Two Helices on a SnoaL-like Domain: Notes on Side Chains and Their Partners

The most distinctive residue of this site is an aspartate. It sits in a loop on the target, directly after two phenylalanines that end a strand and directly before a short helix that carries more acid. A binder that covers this spot has to satisfy negative charge and cover greasy surface within a few ångströms of each other, and that tension runs through these notes.

The target is a SnoaL-like domain-containing protein from Bacteroidota, and the binder is a minibinder of 74 residues. Structures and outcomes alike are computed, not measured: each effect comes from comparing the interface scores that a structure prediction model gives to two designs. Whether any of them binds in reality is unknown.

Target sequence: MTNKEIIRRGFERWARSEGSFFDLLADNVVWTITGNSPVSKTYTSKQAFITEVINPLNERFSKKITPELKGLFAEDDMVIALWHGTAVAKDGVPYDNMYSWYMKMEHGKITEVIAFFDTIEFTDIWNRIDITGVK
Starting design: MAGLSEKERELARLFLRYLRLRPGFFEAFEEVIQQFGSGGISFAEALEQSHKLQRRYERRARRVYRRMERLKRR

Predicted starting complex, target first:
Amino acid sequence: MTNKEIIRRGFERWARSEGSFFDLLADNVVWTITGNSPVSKTYTSKQAFITEVINPLNERFSKKITPELKGLFAEDDMVIALWHGTAVAKDGVPYDNMYSWYMKMEHGKITEVIAFFDTIEFTDIWNRIDITGVK
Amino acid sequence: MAGLSEKERELARLFLRYLRLRPGFFEAFEEVIQQFGSGGISFAEALEQSHKLQRRYERRARRVYRRMERLKRR
Repeated sequence: MTNKEIIRRGFERWARSEGSFFDLLADNVVWTITGNSPVSKTYTSKQAFITEVINPLNERFSKKITPELKGLFAEDDMVIALWHGTAVAKDGVPYDNMYSWYMKMEHGKITEVIAFFDTIEFTDIWNRIDITGVK
Repeated sequence: MAGLSEKERELARLFLRYLRLRPGFFEAFEEVIQQFGSGGISFAEALEQSHKLQRRYERRARRVYRRMERLKRR
């Protein structure tokens, strides 16, 4: 299976709620969130990224992000995904963002990601929805 | 529209300015990635251009966002 096919299937499973896209991450993935948001930095493990970004982000949604793949391009061990994410925040306000993930692949796993998106939209929901005191 | 306060009207105008920045940003990202896909630029060039687009968008959008936040606090 090509790197492109692996990533495409990951997005398809995510969109159908049939699995976590992040199962494709190597345990020691290096994930850089670009820009200037509360979570913009480099994470050096899958566990750190999930714990510090994905789990708290998901706690802010009443309907989690549903992805729609807009473009997928691959060359050698590199894959670029352009995708549109929609969700609903716990205060009922829609969340909408366009993501570009630059991914390096090794042995069917993602070992490095550089992620671009509208950090203003992200920062707004991150700060607006209070998750303190949630179990 | 009748019944909106002056503050609410100004917030709506600022929000519309913010929303107008987003389509250009998303289109620019798509164009860079399509140039990579067609072989017109390398992976490294696409990454560099995406960094530049992110920084430019953030500077513009953050200015509008800060005005909205200041107005909300009045």

The aspartate is the target's D118. Before it come F116 and F117; after it come T119, I120, E121 and D124 on the target's helix. Beside them lies a sheet whose exposed side chains include F73, M78, I80, L82, M98 and Y102. The starting binder lays two helices across this surface. On helix 1, Y18 and R22 face the acids, while F26, F29, I33 and F36 cover the sheet. On helix 2, F43 and L47 cover more of the sheet, Q54 and Y57 sit near F116 and D118, and E58 reaches the target's loop at G35 and N36. Each step below changes the incumbent, the best design so far, and the first incumbent is this starting design.

Step 1 combines G37->F on helix 1 with H51->I + E58->Y on helix 2. The result is far inferior to the incumbent by the score, so the incumbent stays. G37 hardly contacts the target, and F37 covers the target's F73. H51 rests on F116, and so does I51. The larger change is at position 58. E58 hydrogen-bonds to T119 and to the backbone of N36, while Y58 has neither bond and only lies against N36 and I120. Losing the carboxylate is a likely part of the cost, although the three mutations are not separated.

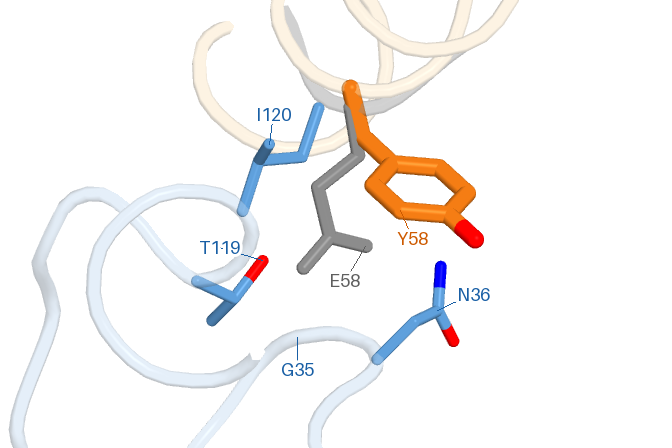
Close-up of E58->Y near the target's G35, N36, T119 and I120, with the old side chain in gray, the new one in orange and the target's residues in blue. Here and below, any dashes link polar atoms that lie close in one sampled model; the text follows the consensus of the predictions, so the two can differ.

Step 2 tries Q34->Y on helix 1 with Y57->K + E58->T on helix 2. Predicted affinity is much lower, and the incumbent is kept. The model does not place this variant reliably, so only the old contacts can be discussed. Q34 lies on the target's F73, Y57 hydrogen-bonds to D118, and E58 holds N36 and T119. Threonine is shorter than glutamate and has no carboxylate, which may leave the N36 loop poorly held. The contributions of Y34 and K57 remain unknown.

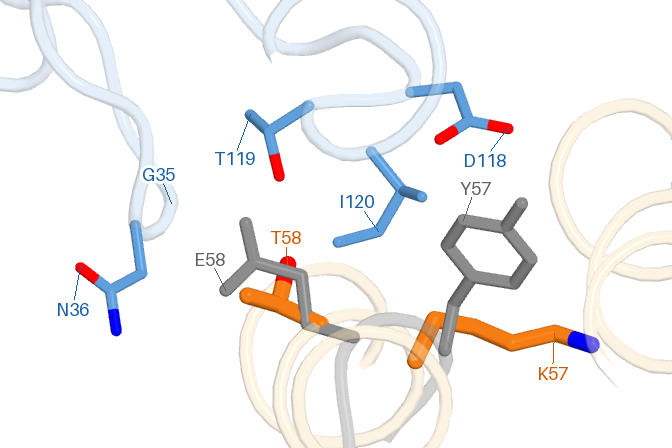
Close-up of E58->T and Y57->K near the target's G35, N36, D118, T119 and I120.

Step 3 joins G37->H on helix 1 to L47->Y + E58->K on helix 2. This, too, is expected to reduce affinity by a large margin, and the incumbent does not change. Again there is no trustworthy placement to read. In the incumbent, L47 is buried against the target's Y102, I114 and F116, and E58 makes its bonds to N36 and T119. Lysine reverses the charge at position 58, so the old glutamate's bonding pattern is probably lost. L47->Y puts a bulkier, partly polar ring in a greasy spot, but its share of the loss cannot be told apart.

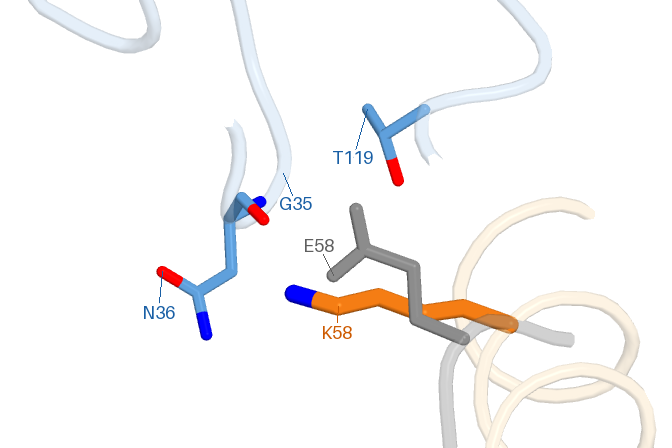
Close-up of E58->K near the target's G35, N36 and T119.

Step 4 places all three mutations on helix 1: R22->Q + F29->E + G37->S. By the score the variant is on a par with the incumbent, which therefore stays. R22 forms salt bridges with the target's D96 and D118 and a hydrogen bond to the backbone of D96; Q22 keeps only a hydrogen bond and packing at D118. F29 covers F116, whereas E29 turns to a hydrogen bond with S100. S37 now touches F73, while the binder's Y18 loses its bonds to D118 and E121. Perhaps the new polar contacts offset the lost ones, but the sum does not show what each mutation is worth.

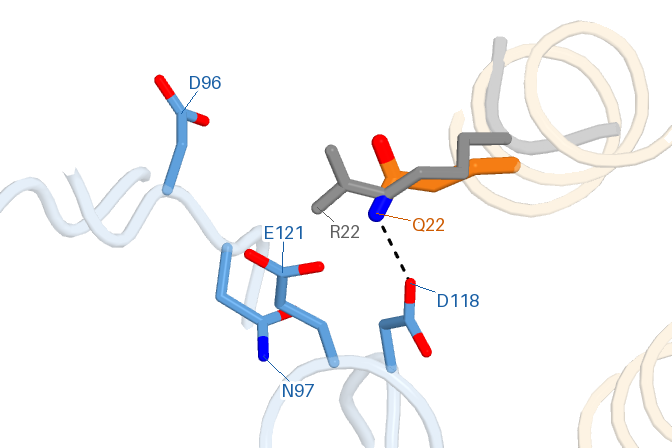
Close-up of R22->Q near the target's D96, N97, D118 and E121.

Step 5 makes R22->K + G37->R, both on helix 1. The pair is inferior by the score, and the incumbent holds its place. K22 keeps the positive charge, the hydrogen bond to the backbone of D96 and the salt bridge to D118, and it trades the salt bridge to D96 for one to E121. R37 rests on the target's F73, where G37 makes little contact. On paper very little is lost, so the contacts do not explain the drop, and either mutation could be behind it.

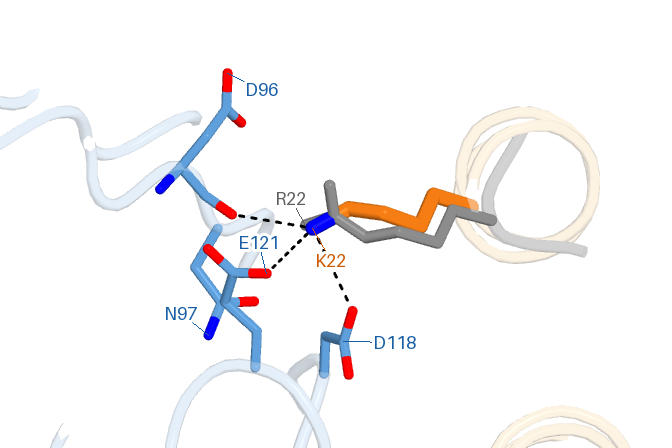
Close-up of R22->K near the target's D96, N97, D118 and E121.

Step 6 changes three neighbours on helix 1: Y18->F + R22->I + F26->L. Predicted affinity falls a long way, and the incumbent remains. No reliable placement comes out for the variant. In the incumbent, Y18 hydrogen-bonds to the target's D118 and E121 and lies on I120, R22 bridges D96 and D118, and F26 covers M98 and D118. Neither a phenylalanine nor an isoleucine side chain can hydrogen-bond to these acids, which may leave them without partners. F26->L also swaps an aromatic ring for a smaller side chain, and its effect is not isolated.

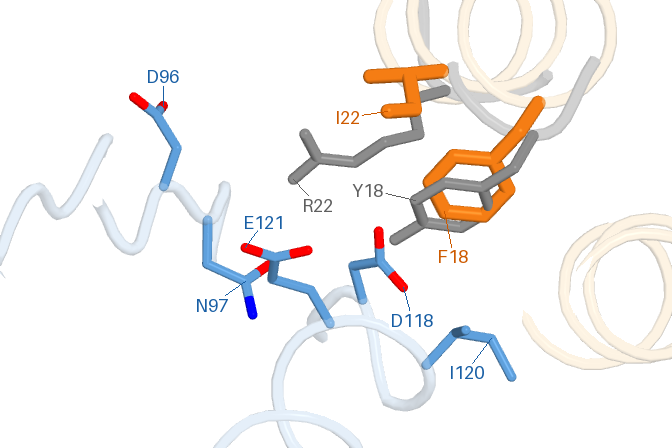
Close-up of Y18->F and R22->I near the target's D96, N97, D118, I120 and E121.

Step 7 pairs Q54->L with Y57->F, both on helix 2. The pair is superior by the score and becomes the new incumbent. Q54 packs on the target's F116 and hydrogen-bonds to the backbone of F117. L54 gives up that bond but covers T34, G35, F116 and T119. F57 loses the tyrosine's hydrogen bond to D118 and still packs on that residue. Both mutations exchange polarity for greasy surface, which probably suits the ground around F116. They arrive together, so the credit is shared.

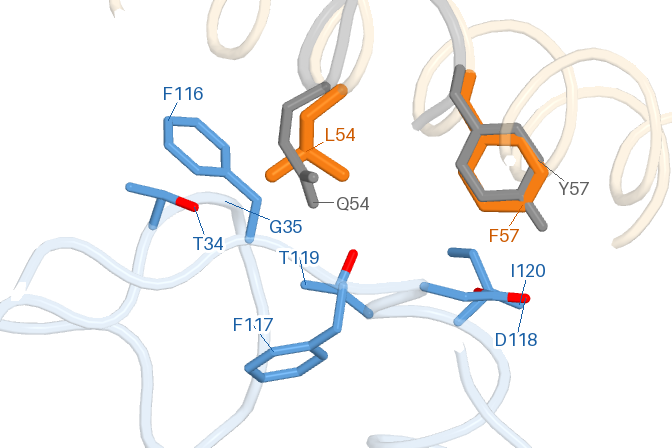
Close-up of Q54->L and Y57->F near the target's T34, G35, F116, F117, D118, T119 and I120.

Step 8 returns to helix 1 with I33->L + F36->Y. The variant is about level with the incumbent, which is retained. L33 meets the same three target residues as I33, namely F73, I80 and L82. Y36 keeps F73 and I80 and turns its packing on E75 into a hydrogen bond. Both mutations preserve size and general character, so a flat result is unsurprising.

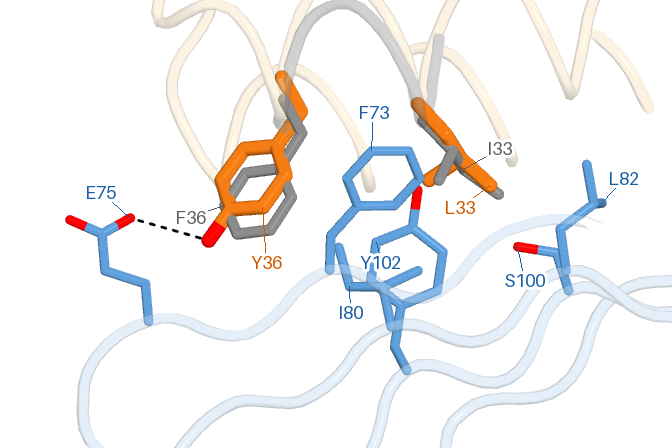
Close-up of I33->L and F36->Y near the target's F73, E75, I80, L82, S100 and Y102.

Step 9 takes Y18->R + I33->T on helix 1 together with E58->Y on helix 2. The combination is expected to reduce affinity severely, and the incumbent stays. The variant has no placement that can be trusted. Before the change, Y18 bonds to the target's D118 and lies on I120, I33 fills the space by F73, I80 and L82, and E58 bonds to N36 and T119. As in step 1, tyrosine at 58 cannot replace the carboxylate, which is one plausible reason. R18 and T33 may contribute as well.

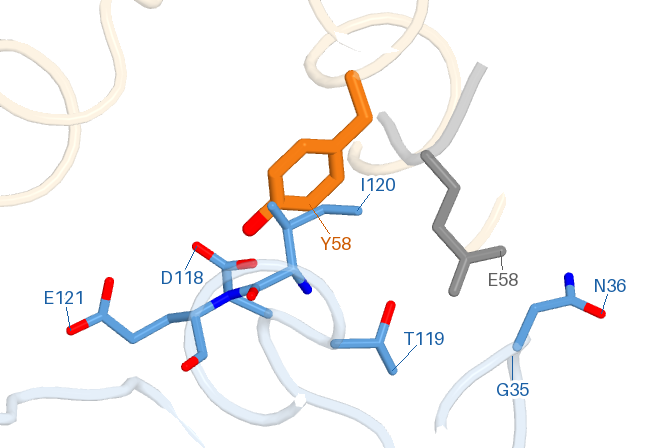
Close-up of E58->Y, the variant laid onto the earlier design's pose, near the target's G35, N36, D118, T119, I120 and E121.

Step 10 puts I33->D on helix 1 and F57->L on helix 2. By the score this is far inferior, and the incumbent is unchanged. The variant's position on the target is uncertain, so the argument rests on the old contacts. I33 packs against the target's F73, I80 and L82, all nonpolar, and F57 packs on D118. A negative charge among those greasy side chains would probably be costly. F57->L loses an aromatic ring, but nothing here measures that loss alone.

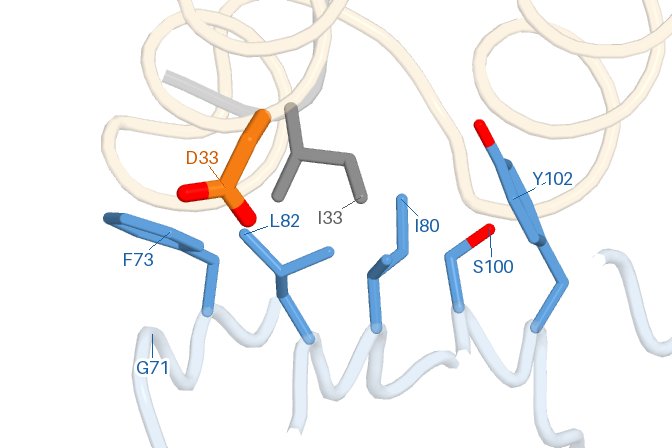
Close-up of I33->D, the variant laid onto the earlier design's pose, near the target's G71, F73, I80, L82, S100 and Y102.

Step 11 brings R22->T + F25->S on helix 1 and E58->M on helix 2. Predicted affinity is much lower, and the incumbent carries on. Once more the model offers no dependable pose. The incumbent's R22 bridges the target's D96 and D118, F25 covers F117 and D118, and E58 bonds to N36 and T119. Methionine is about as long as glutamate but lacks its charge, so length alone probably does not serve at position 58. T22 and S25 also remove charge and bulk, and the three effects stay tangled.

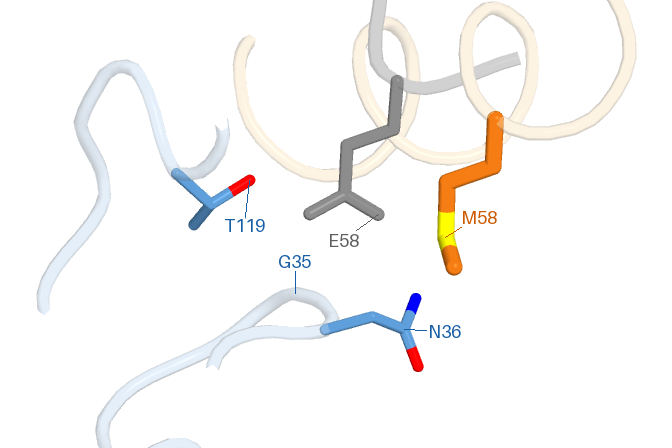
Close-up of E58->M, the variant laid onto the earlier design's pose, near the target's G35, N36 and T119.

Step 12 sets three mutations along helix 1: F29->W + I33->A + G37->V. The trio is superior by the score and becomes the incumbent. F29 touches only the target's F116, whereas W29 spreads over M98, S100, F116 and F117. A33 is smaller than I33 and gives up L82 but keeps F73 and I80. V37 covers F73, A74 and E75, where glycine offers almost nothing. R22 exchanges its salt bridge to D96 for one to E121, and F25 leaves F117 and D118. The gain probably reflects wider nonpolar cover, but no single mutation can claim it.

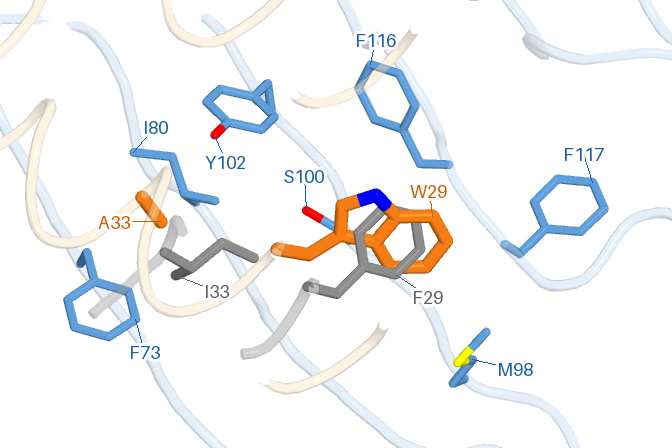
Close-up of I33->A and F29->W near the target's F73, I80, M98, S100, Y102, F116 and F117.

Step 13 tests W29->T + V32->L on helix 1. The variant is inferior by the score, and the incumbent stays. T29 drops all four of the tryptophan's target partners and only grazes L82. V32 and L32 both make slight contact with Y102. Elsewhere R22 swaps E121 for D96, and Y18 loses its hydrogen bond to the backbone of E121. The loss of the large aromatic side chain is the likeliest reason, since position 32 hardly changes its contacts, though the two mutations are not tested apart.

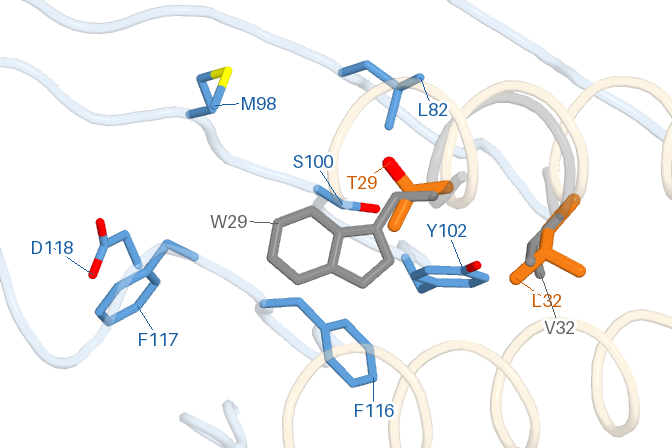
Close-up of W29->T and V32->L near the target's L82, M98, S100, Y102, F116, F117 and D118.

Step 14 joins Q34->R on helix 1 to S50->N on helix 2. There is no real difference by the score, so the incumbent is kept. R34 only brushes the target's F73, on which Q34 packs. N50 stays on F116 just as S50 does, while L54 loses its contact there. Both mutations replace one polar side chain with another, which may be why so little changes.

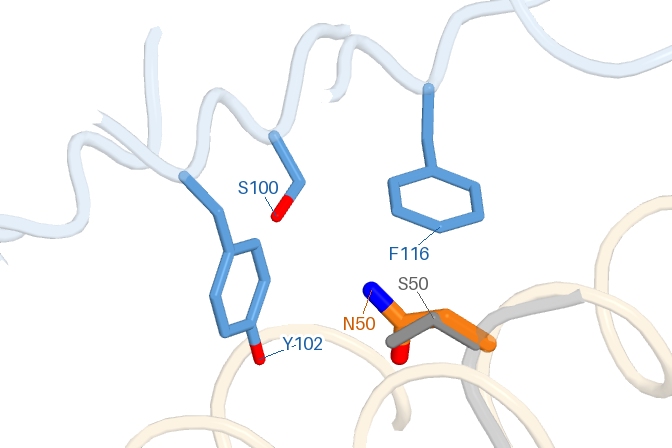
Close-up of S50->N near the target's S100, Y102 and F116.

Step 15 repeats Q34->R and adds M1->S in the loop at the binder's start. Predicted affinity is essentially unchanged, and the incumbent remains. R34 packs on the target's F73, as Q34 does. Neither M1 nor S1 has a lasting contact with the target, so position 1 has little obvious means of altering the interface.

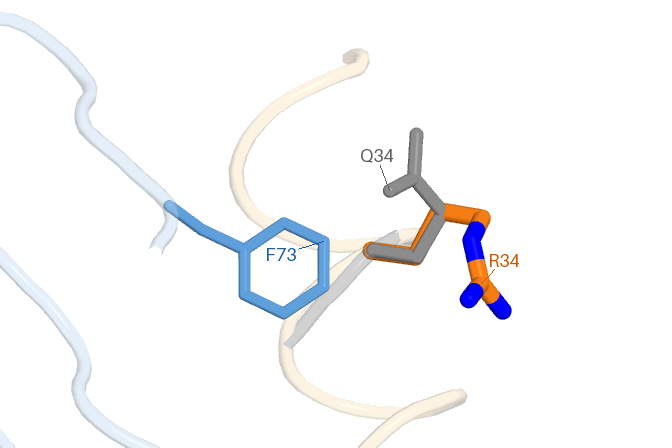
Close-up of Q34->R near the target's F73.

Step 16 keeps the M1->S + Q34->R pair and adds L21->H on helix 1. This version is inferior by the score, and the incumbent stays. Step 15 already shows the other two mutations to be neutral together, so the drop can be laid on L21->H in their company. Neither L21 nor H21 has a steady target contact, yet W29 and F57 both lose their packing on the target's M98. Perhaps the leucine supports the binder's own fold, a job that a more polar histidine would do less well.

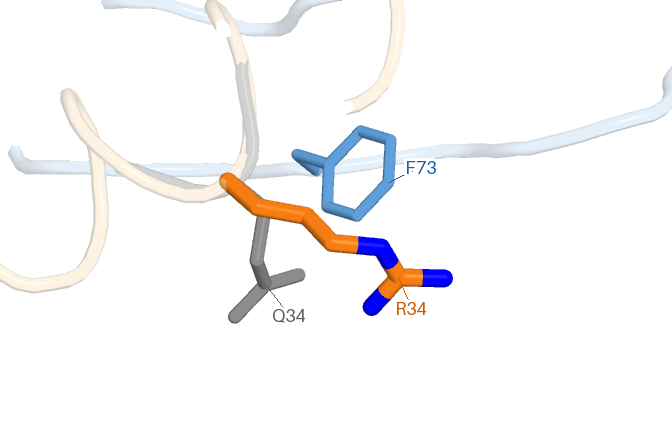
Close-up of Q34->R near the target's F73.

Step 17 makes E45->K + S50->N on helix 2. The score puts the variant level with the incumbent, which is retained. Position 45 has no steady target contact with either side chain, even though the charge reverses. N50 again packs on the target's F116. A46 loses Y102 and L54 loses F116, and these losses do not show in the outcome.

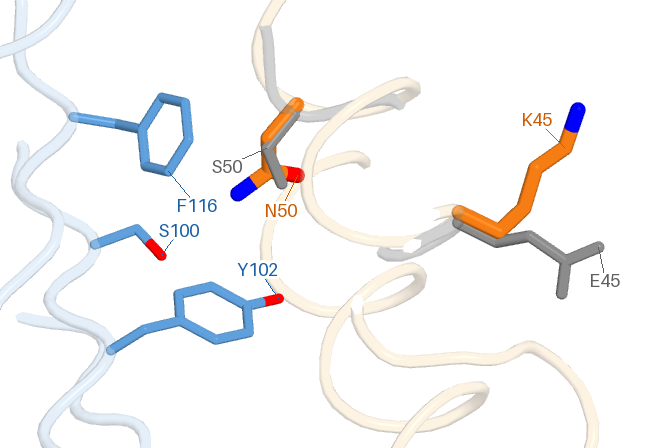
Close-up of S50->N and E45->K near the target's S100, Y102 and F116.

Step 18 couples S50->N with H51->R on helix 2. The outcome is a near tie, and the incumbent is kept. H51 lies on the target's T34 and F116; R51 keeps T34 alone. N50 holds F116, R22 regains a salt bridge to D96, and W29 adds Y99, while L54 loses F116 and E58 loses G35. Gains and losses seem to cancel.

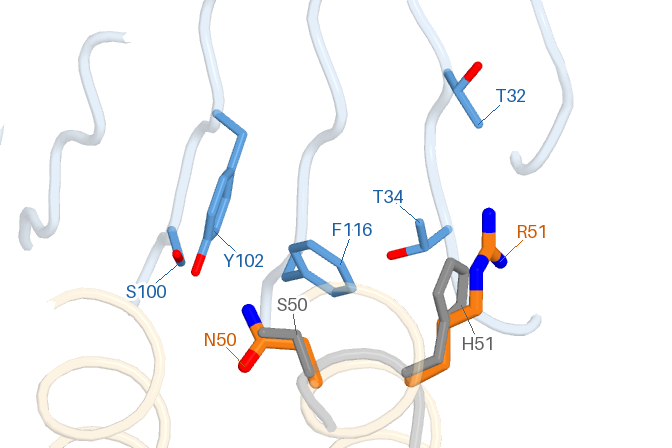
Close-up of H51->R and S50->N near the target's T32, T34, S100, Y102 and F116.

Step 19 carries the same S50->N + H51->R pair and adds A2->E in the binder's first loop. It, too, is neither better nor worse by any clear margin, so the incumbent stands. E2 finds no steady partner on the target, as A2 finds none. R51 now touches both T34 and F116, and E30 lets go of L82. Since the pair is level with and without A2->E, the added charge appears neutral here.

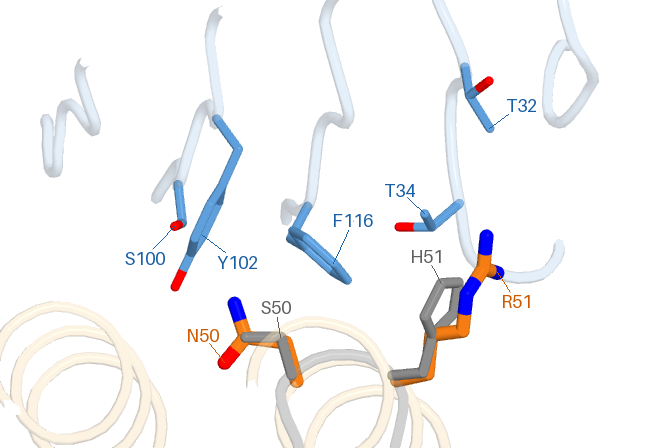
Close-up of H51->R and S50->N near the target's T32, T34, S100, Y102 and F116.

The overall best is therefore the design from step 12, which is the starting design with F29->W + I33->A + G37->V + Q54->L + Y57->F. It is far superior to the start by the score, and its predicted interface is a confident one.

Final design: MAGLSEKERELARLFLRYLRLRPGFFEAWEEVAQQFVSGGISFAEALEQSHKLLRRFERRARRVYRRMERLKRR

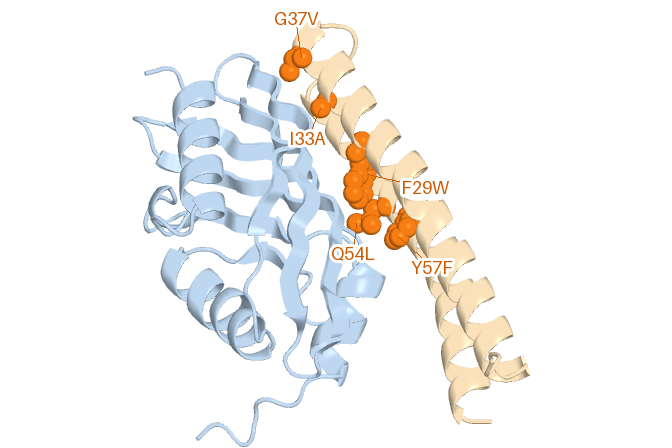
The whole final complex, with the target in pale blue, the binder in pale orange and the side chains that differ from the start as orange spheres.

What does this target want from a binder? The predictions favor two helices that cover its sheet with nonpolar side chains and keep a few polar ones for the rim. Position 58 has the most consistent record: glutamate bonds to the target's N36 and T119, and every group that replaces it, with tyrosine, threonine, lysine or methionine, is far inferior. Other mutations are always present, so the case is strong but not closed.

Near D96, D118 and E121, the predictions favor side chains that can bond to acids. Tyrosine at 18 and arginine at 22 do this in the final design. Glutamine at 22 is tolerated in one combination, lysine appears in an inferior pair, and isoleucine and threonine appear only in far inferior groups. Beside them, leucine at 54 and phenylalanine at 57 improve the design as a pair, which suggests that not every residue near D118 needs to be polar.

On the sheet, tryptophan at 29 gives broad cover of M98, S100, F116 and F117, and the step that replaces it with threonine is inferior. Position 33 wants a nonpolar side chain against F73 and I80: leucine is level with isoleucine, alanine belongs to a superior trio, and aspartate and threonine occur only in far inferior company. Valine at 37 suits F73, A74 and E75 within that same trio, while phenylalanine, histidine and arginine there have only appeared in losing groups.

Some positions leave room for choice. Serine or asparagine at 50, histidine or arginine at 51, and glutamine or arginine at 34 come out level in the final background. Leucine at 21 deserves protection even though it does not steadily touch the target. The things to avoid, as the predictions have it, are losing the carboxylate at 58, putting charge into the greasy patch around F73 and I80, and stripping the bonding groups that face the acids.